# Reading a minibinder interface on a RimI-like acetylase

The target is a ribosomal protein S18 acetylase RimI-like enzyme from Aliidiomarina, possibly a single domain of it.

Target sequence: MSPKLSTLHPLTEATPLDIPAIAALEFEYYAQESFSAGVFYQAIAQWPSPLWVVKEGQQLLGYALIGPGKDTQEAWIMAALVAHEGRGKGIGKALCQACIESASARGVRELKLTVAPDNQVAVGLYQQLGFTTVTIVADFFGPGEDRLLMSLAL

The site is largely helical, taking in target residues from P20 to Q46 along with H84 and E85. It offers nonpolar, polar and acidic side chains to a 76-residue minibinder.

Starting binder: QSPGDRYLAEEMMRNPEFRRDYERVLRQRDELMRAIESGALSEEEAARGRAELRAALIEFAAKHPAIYLEAGRLNQ

Predicted starting complex, target first:
Amino acid sequence: MSPKLSTLHPLTEATPLDIPAIAALEFEYYAQESFSAGVFYQAIAQWPSPLWVVKEGQQLLGYALIGPGKDTQEAWIMAALVAHEGRGKGIGKALCQACIESASARGVRELKLTVAPDNQVAVGLYQQLGFTTVTIVADFFGPGEDRLLMSLAL
Amino acid sequence: QSPGDRYLAEEMMRNPEFRRDYERVLRQRDELMRAIESGALSEEEAARGRAELRAALIEFAAKHPAIYLEAGRLNQ
Repeated sequence: MSPKLSTLHPLTEATPLDIPAIAALEFEYYAQESFSAGVFYQAIAQWPSPLWVVKEGQQLLGYALIGPGKDTQEAWIMAALVAHEGRGKGIGKALCQACIESASARGVRELKLTVAPDNQVAVGLYQQLGFTTVTIVADFFGPGEDRLLMSLAL
Repeated sequence: QSPGDRYLAEEMMRNPEFRRDYERVLRQRDELMRAIESGALSEEEAARGRAELRAALIEFAAKHPAIYLEAGRLNQ
């Protein structure tokens, strides 16, 4: 069952043909801190959860990457990115809902993520979807770079 | 640091063409982001810049395809 679909922006599972576009979008927003293309290949080839993409025609509008946790009952949203052109279309919510539904369908009991506290749009979205803050990880990327660790019970 | 970061650093050291191409796309990306953040670009100019950057990155990946597969192997 496909998670909540827009008739204009269908949500699909990525294939390796999508990786150049995903990596390009990732580099645009994160530069040297980008996940490598190899991580996306591993996700498609080796990890149990789909790598979700939203496209409009040939244009990638967003993706969400789910990584495995410490055991089969835990998973992580490692990245959820919406291209500038995809903003304001509900794509971020649809991607996160797909992560939740696919994880639940596979028997995941806890879905986790980290997010910058000042990213109020993302924090608000995760709270709307039922995520709660478990703790604050101080200095995650260095002094003053705190992250919220958020979790959703499934 | 991810294992992909180690592969990137090694390729930068041993492949001058890869290094030049990588540094070029990084400069293009940084210049675009600075211009967007400063408000120097119209919405149309920003959209064109994003499309050009993404095309350049796809071309970079096509020219250096081993990066995708080699980084995956090195992560194991």

All structures and outcomes here are computed predictions of the interface, and none has been confirmed by experiment. Each design makes its replacements in the running best, initially the starting binder, and is compared with it.

## Design 1: R54→E + L57→I

On binder helix 3, R54 forms salt bridges with target E28 and E85, while L57 rests against target A24 and F27. What follows from reversing the charge and shifting the branch point?

Prediction: The design is far less likely to bind, by the model, and is dropped. No reliable complex emerges. Glutamate would plausibly repel both acids, though isoleucine may contribute.

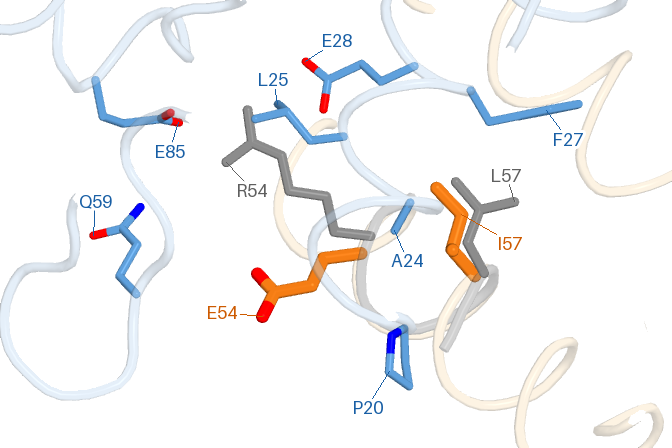
R54→E + L57→I, laid onto the earlier pose near target F27, E28 and E85, with old side chains gray, new ones orange and target residues blue. These views use one predicted model apiece and draw its polar contacts as dashes; the description keeps to bonds found in a majority of the models.

## Design 2: Y22→L + L26→F

Binder Y22 and L26, on helix 2, both contact target F27, and L26 also reaches Q32. Can the aromatic and aliphatic side chains trade places?

Prediction: Predicted affinity is far lower, so the starting binder stays. The model cannot place this design with confidence, suggesting that shape matters around F27 as well as nonpolar character.

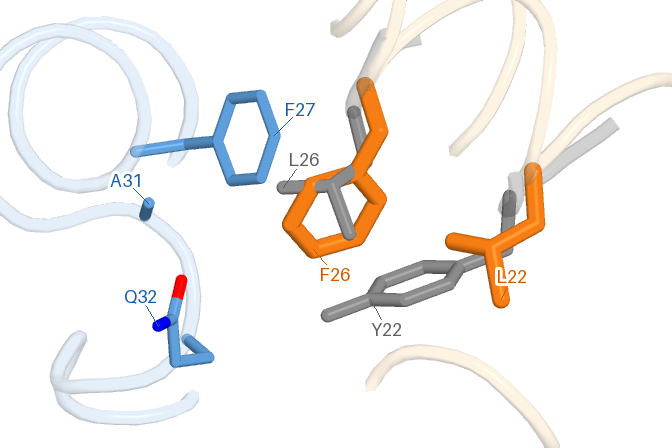
Y22→L + L26→F beside target F27, A31 and Q32.

## Design 3: R50→V + R54→M

Binder R50 touches target H84 and pairs with E28, and R54 pairs with E28 and E85. How do nonpolar side chains fare here?

Prediction: The design is predicted to bind far more weakly and is set aside. Its position on the target is uncertain, probably because the acids lose both positive partners.

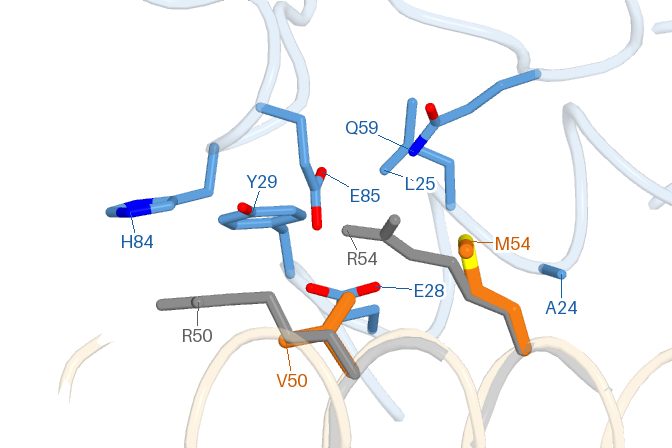
R50→V + R54→M, laid onto the earlier pose near target E28, H84 and E85.

## Design 4: E59→A + A61→F

Neither E59 nor A61, both on binder helix 3, keeps a steady contact with the target. What happens when one shrinks and the other grows?

Prediction: The design is predicted to bind far more tightly and becomes the running best. F61 lies against target P20, A23, A24, F27 and A37, while A59 stays out of contact. Binder R54 also gains contact with target A24 and L25. Covering a nonpolar patch with the ring is the likely reason, although the replacements are not tested separately.

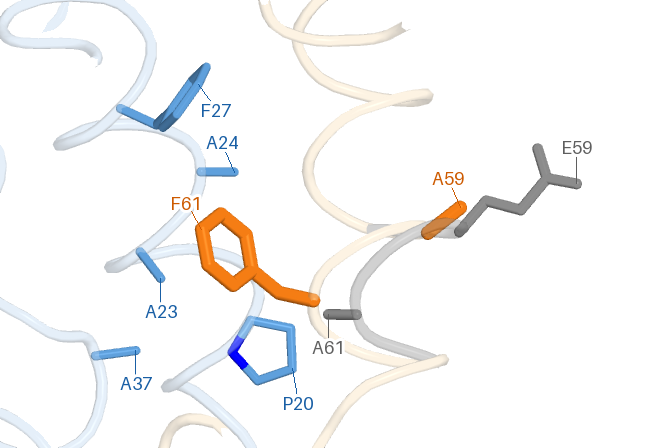
A61→F, made with E59→A, among target P20, A23, A24, F27 and A37.

## Design 5: R54→L + Y68→L

Binder R54 now lies along target A24 and L25 while keeping its salt bridges. Y68, further along helix 3, touches target I19 and A37. Will leucine serve at both positions?

Prediction: By the model, binding is far less likely, and the pair is discarded. No dependable arrangement appears. Leucine could mimic arginine's hydrocarbon stem but not its charge, and losing the tyrosine ring may add to the cost.

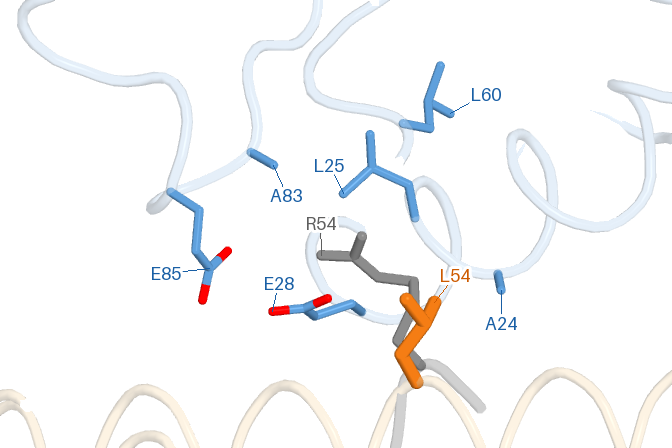
R54→L near target A24, L25, E28 and E85.

## Design 6: G4→S + L57→I

Binder G4, on helix 1, only grazes target S36, whereas L57 contacts target A24, F27 and E28. What do a new hydroxyl and a leucine isomer bring?

Prediction: Predicted affinity is lower, and the running best stands. S4 hydrogen-bonds to S36, but I57 loses E28, and binder R54 loses target A24 and L25. Branching close to the backbone may disturb the fit of helix 3, though serine's share is unknown.

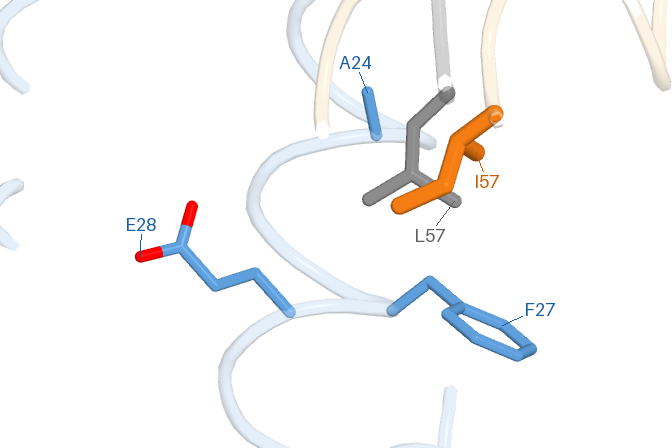
L57→I beside target A24, F27 and E28.

## Design 7: L26→V + F61→L

Binder L26 meets target F27 and Q32, and F61 spans the patch between target P20 and A37. What is the effect of making both smaller?

Prediction: The design is predicted to bind much more weakly and is not kept. V26 retains its partners, but L61 reaches only P20. That points to lost coverage of the patch, without ruling out a cost from valine.

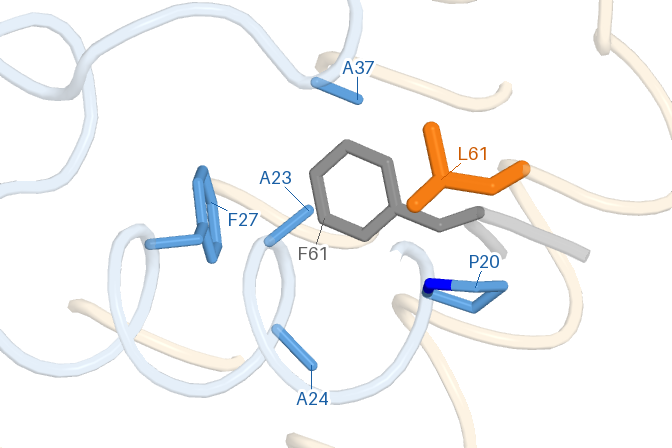
F61→L near target P20, A23, A24, F27 and A37.

## Design 8: R50→M + N75→I

Binder R50 rests against target H84, and N75, at the end of helix 3, hydrogen-bonds to target Q42. Can hydrophobic residues take over?

Prediction: This design is far less likely to bind, by the model, and is left behind. It finds no trustworthy placement. Isoleucine's side chain cannot hydrogen-bond and methionine removes a charge near the target's acids, so either could be responsible.

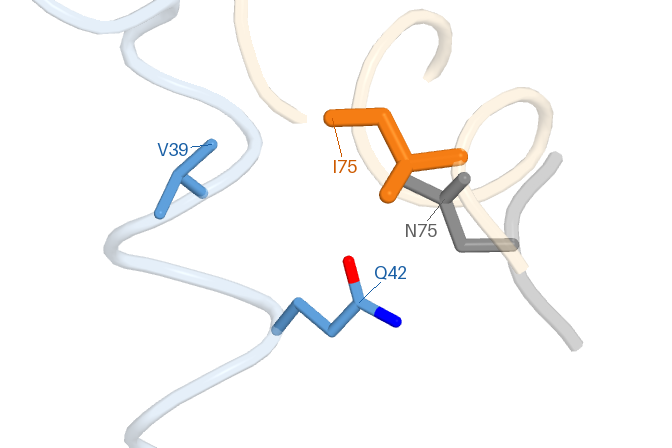
N75→I near target V39 and Q42.

## Design 9: M33→R + G72→Y

Binder M33, on helix 2, brushes target E28, and G72, on helix 3, brushes target Q46. How does the interface respond to larger side chains at its edges?

Prediction: The design is predicted to bind more weakly, so neither replacement is retained. R33 hydrogen-bonds to the backbone of E28, and Y72 contacts target Y41 and Q42 and hydrogen-bonds to Q46. However, binder R29 loses its hydrogen bonds to the backbone of target E28 and Y29, bonding to that of F27 instead. The new contacts may displace better ones.

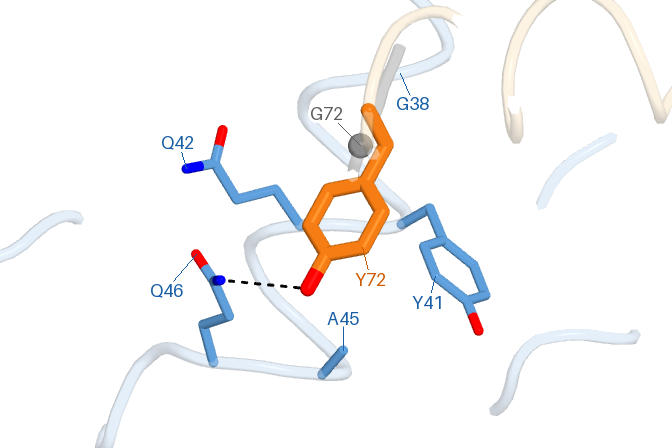
G72→Y near target Y41, Q42 and Q46.

## Design 10: L69→M

Binder L69, on helix 3, leans on target Y41. Does a more flexible nonpolar side chain make a difference?

Prediction: Predicted affinity is about the same, and the running best is unchanged. M69 has no lasting target contact, so leucine's contact with Y41 seems to contribute little.

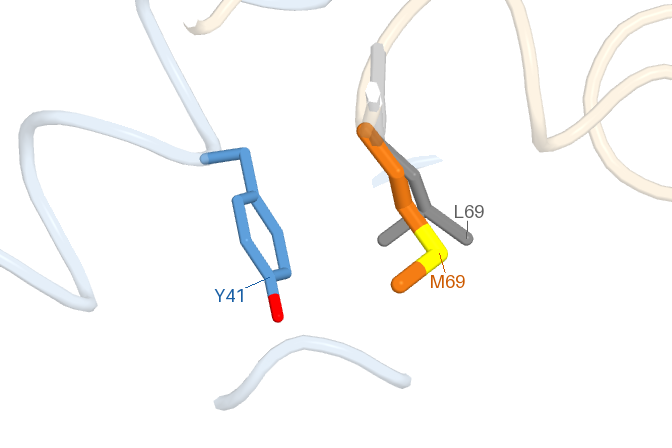
L69→M near target Y41.

## Design 11: R54→T

Binder R54 runs past target A24 and L25 and pairs with E28 and E85. Can a short polar residue do its job?

Prediction: Predicted affinity is far lower, and arginine stays. T54 hydrogen-bonds to E28 but lacks the salt bridges and nonpolar contacts. This single replacement suggests that the position needs reach and positive charge, consistent with the designs carrying glutamate, methionine or leucine there.

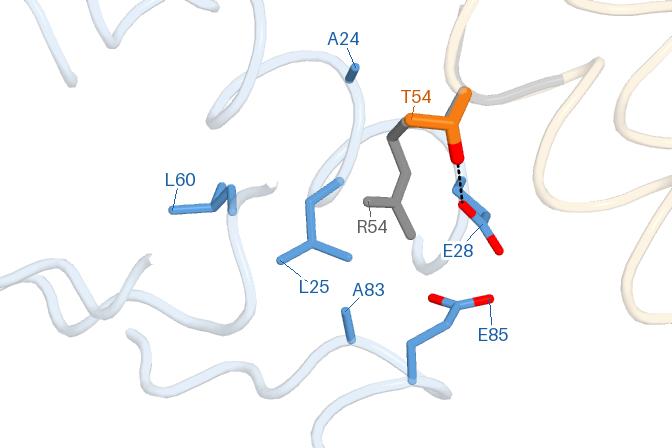
R54→T near target A24, L25, E28 and E85.

## Design 12: L69→Q

Binder L69 still contacts target Y41. What happens with an amide in its place?

Prediction: The design is predicted to bind far more tightly and is the new running best. Q69 keeps the Y41 contact, binder Q76 gains target Q46, and binder Y68 loses target I19. An amide may suit this polar edge better than leucine or methionine, but the contacts do not explain so large a gain.

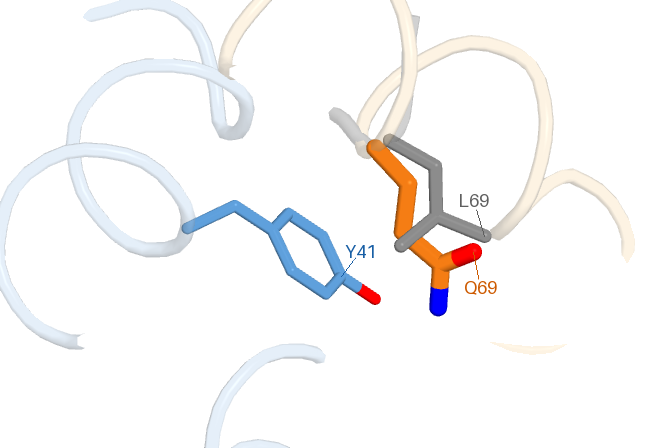
L69→Q beside target Y41.

## Design 13: R29→H

Binder R29, on helix 2, hydrogen-bonds to the backbone of target E28 and Y29 and contacts E28 and A31. Can histidine fill the role?

Prediction: Binding is far less likely, by the model, so R29 remains. H29 keeps the E28 backbone bond and touches F27, but loses Y29 and A31. Shorter and mostly neutral, histidine probably cannot bridge backbone carbonyls as arginine can.

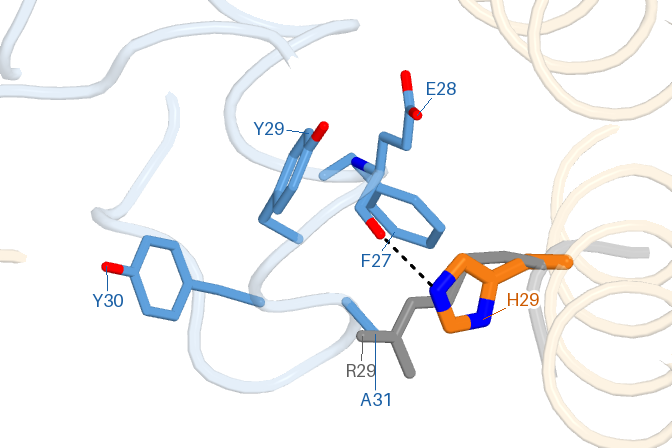
R29→H near target F27, E28, Y29 and A31.

## Design 14: R50→Q + Q76→S

In the running best, binder R50 pairs with target E28 and touches H84, while the terminal Q76 contacts target Q46. Are smaller, neutral polar residues enough?

Prediction: The design is predicted to bind much more weakly and is rejected. Q50 only skims E28, and S76 only skims Q42 and Q46. The lost charge is a plausible cause, but R50 is never replaced alone.

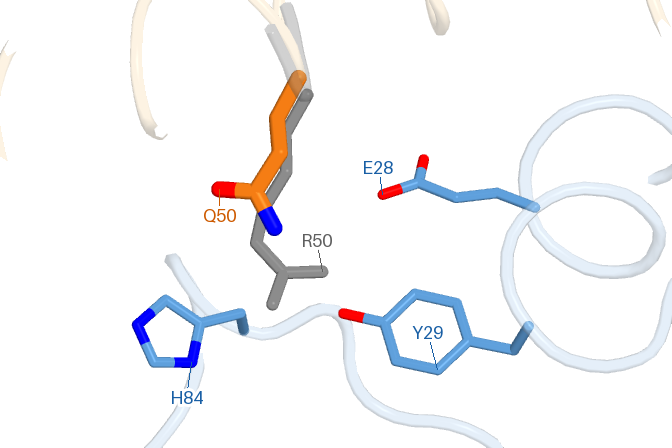
R50→Q near target E28, Y29 and H84.

## Design 15: Y22→W + I58→F

Binder Y22 contacts target F27, and I58, on helix 3, contacts target P20 and A21. What comes of adding aromatic bulk at both?

Prediction: Predicted affinity is far lower, and the running best holds. W22 and F58 keep the same partners, so the contacts leave the drop unexplained. Crowding is one possibility.

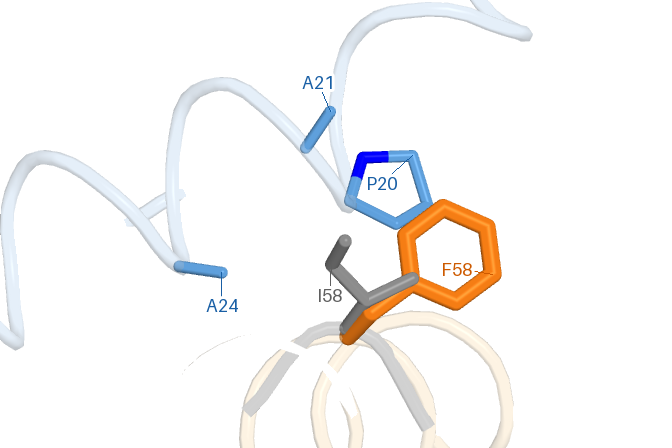
I58→F near target P20, A21 and A24.

## Design 16: M13→R + P65→A

Binder M13, on helix 1, has no steady target contact, and P65, on helix 3, only glances off target Y41. Do such peripheral positions matter?

Prediction: The design is predicted to bind more tightly and becomes the running best. R13 and A65 add no contacts. Removing proline may steady helix 3, but the cause could lie with either replacement.

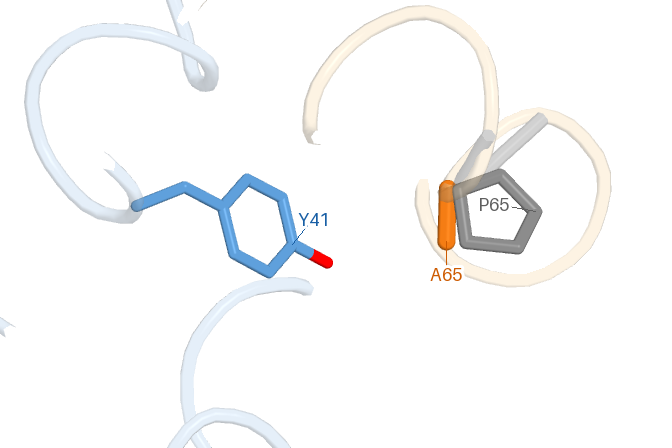
P65→A near target Y41.

## The overall best design

Design 16 is the overall best, carrying M13→R + E59→A + A61→F + P65→A + L69→Q. Its interface is modelled with confidence, and its predicted affinity is far higher than the starting binder's.

Final binder: QSPGDRYLAEEMRRNPEFRRDYERVLRQRDELMRAIESGALSEEEAARGRAELRAALIAFFAKHAAIYQEAGRLNQ

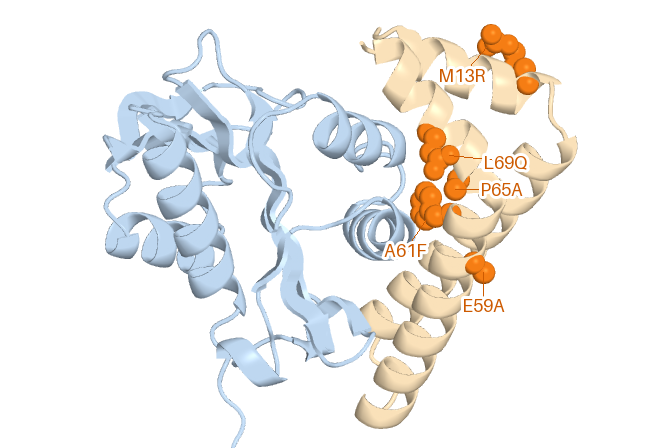
The final complex, with the target pale blue, the binder pale orange and side chains that differ from the start as orange spheres.

## What this target wants from a binder

The predictions favor a nonpolar core over target P20, A23, A24, F27 and A37. Binder F61 supplies a broad ring and L57 a neighboring leucine, while Y22 and L26 meet F27 from helix 2. The evidence for these comes from paired replacements.

Beside that core, they favor long, positive side chains: binder R54 for target E28 and E85, and R29 for the backbone of target E28 and Y29. Single replacements support both. Binder R50, near target H84, is probably worth keeping too.

Toward target Y41, Q42 and Q46, they favor glutamine at binder position 69, with N75 and Q76 providing further amide contacts.

The predictions argue against shortening or neutralizing those arginines and, less firmly, against isoleucine at binder position 57, a smaller residue at 61, or extra bulk at 22, 58 and 72. A new contact may not repay the ones it disturbs.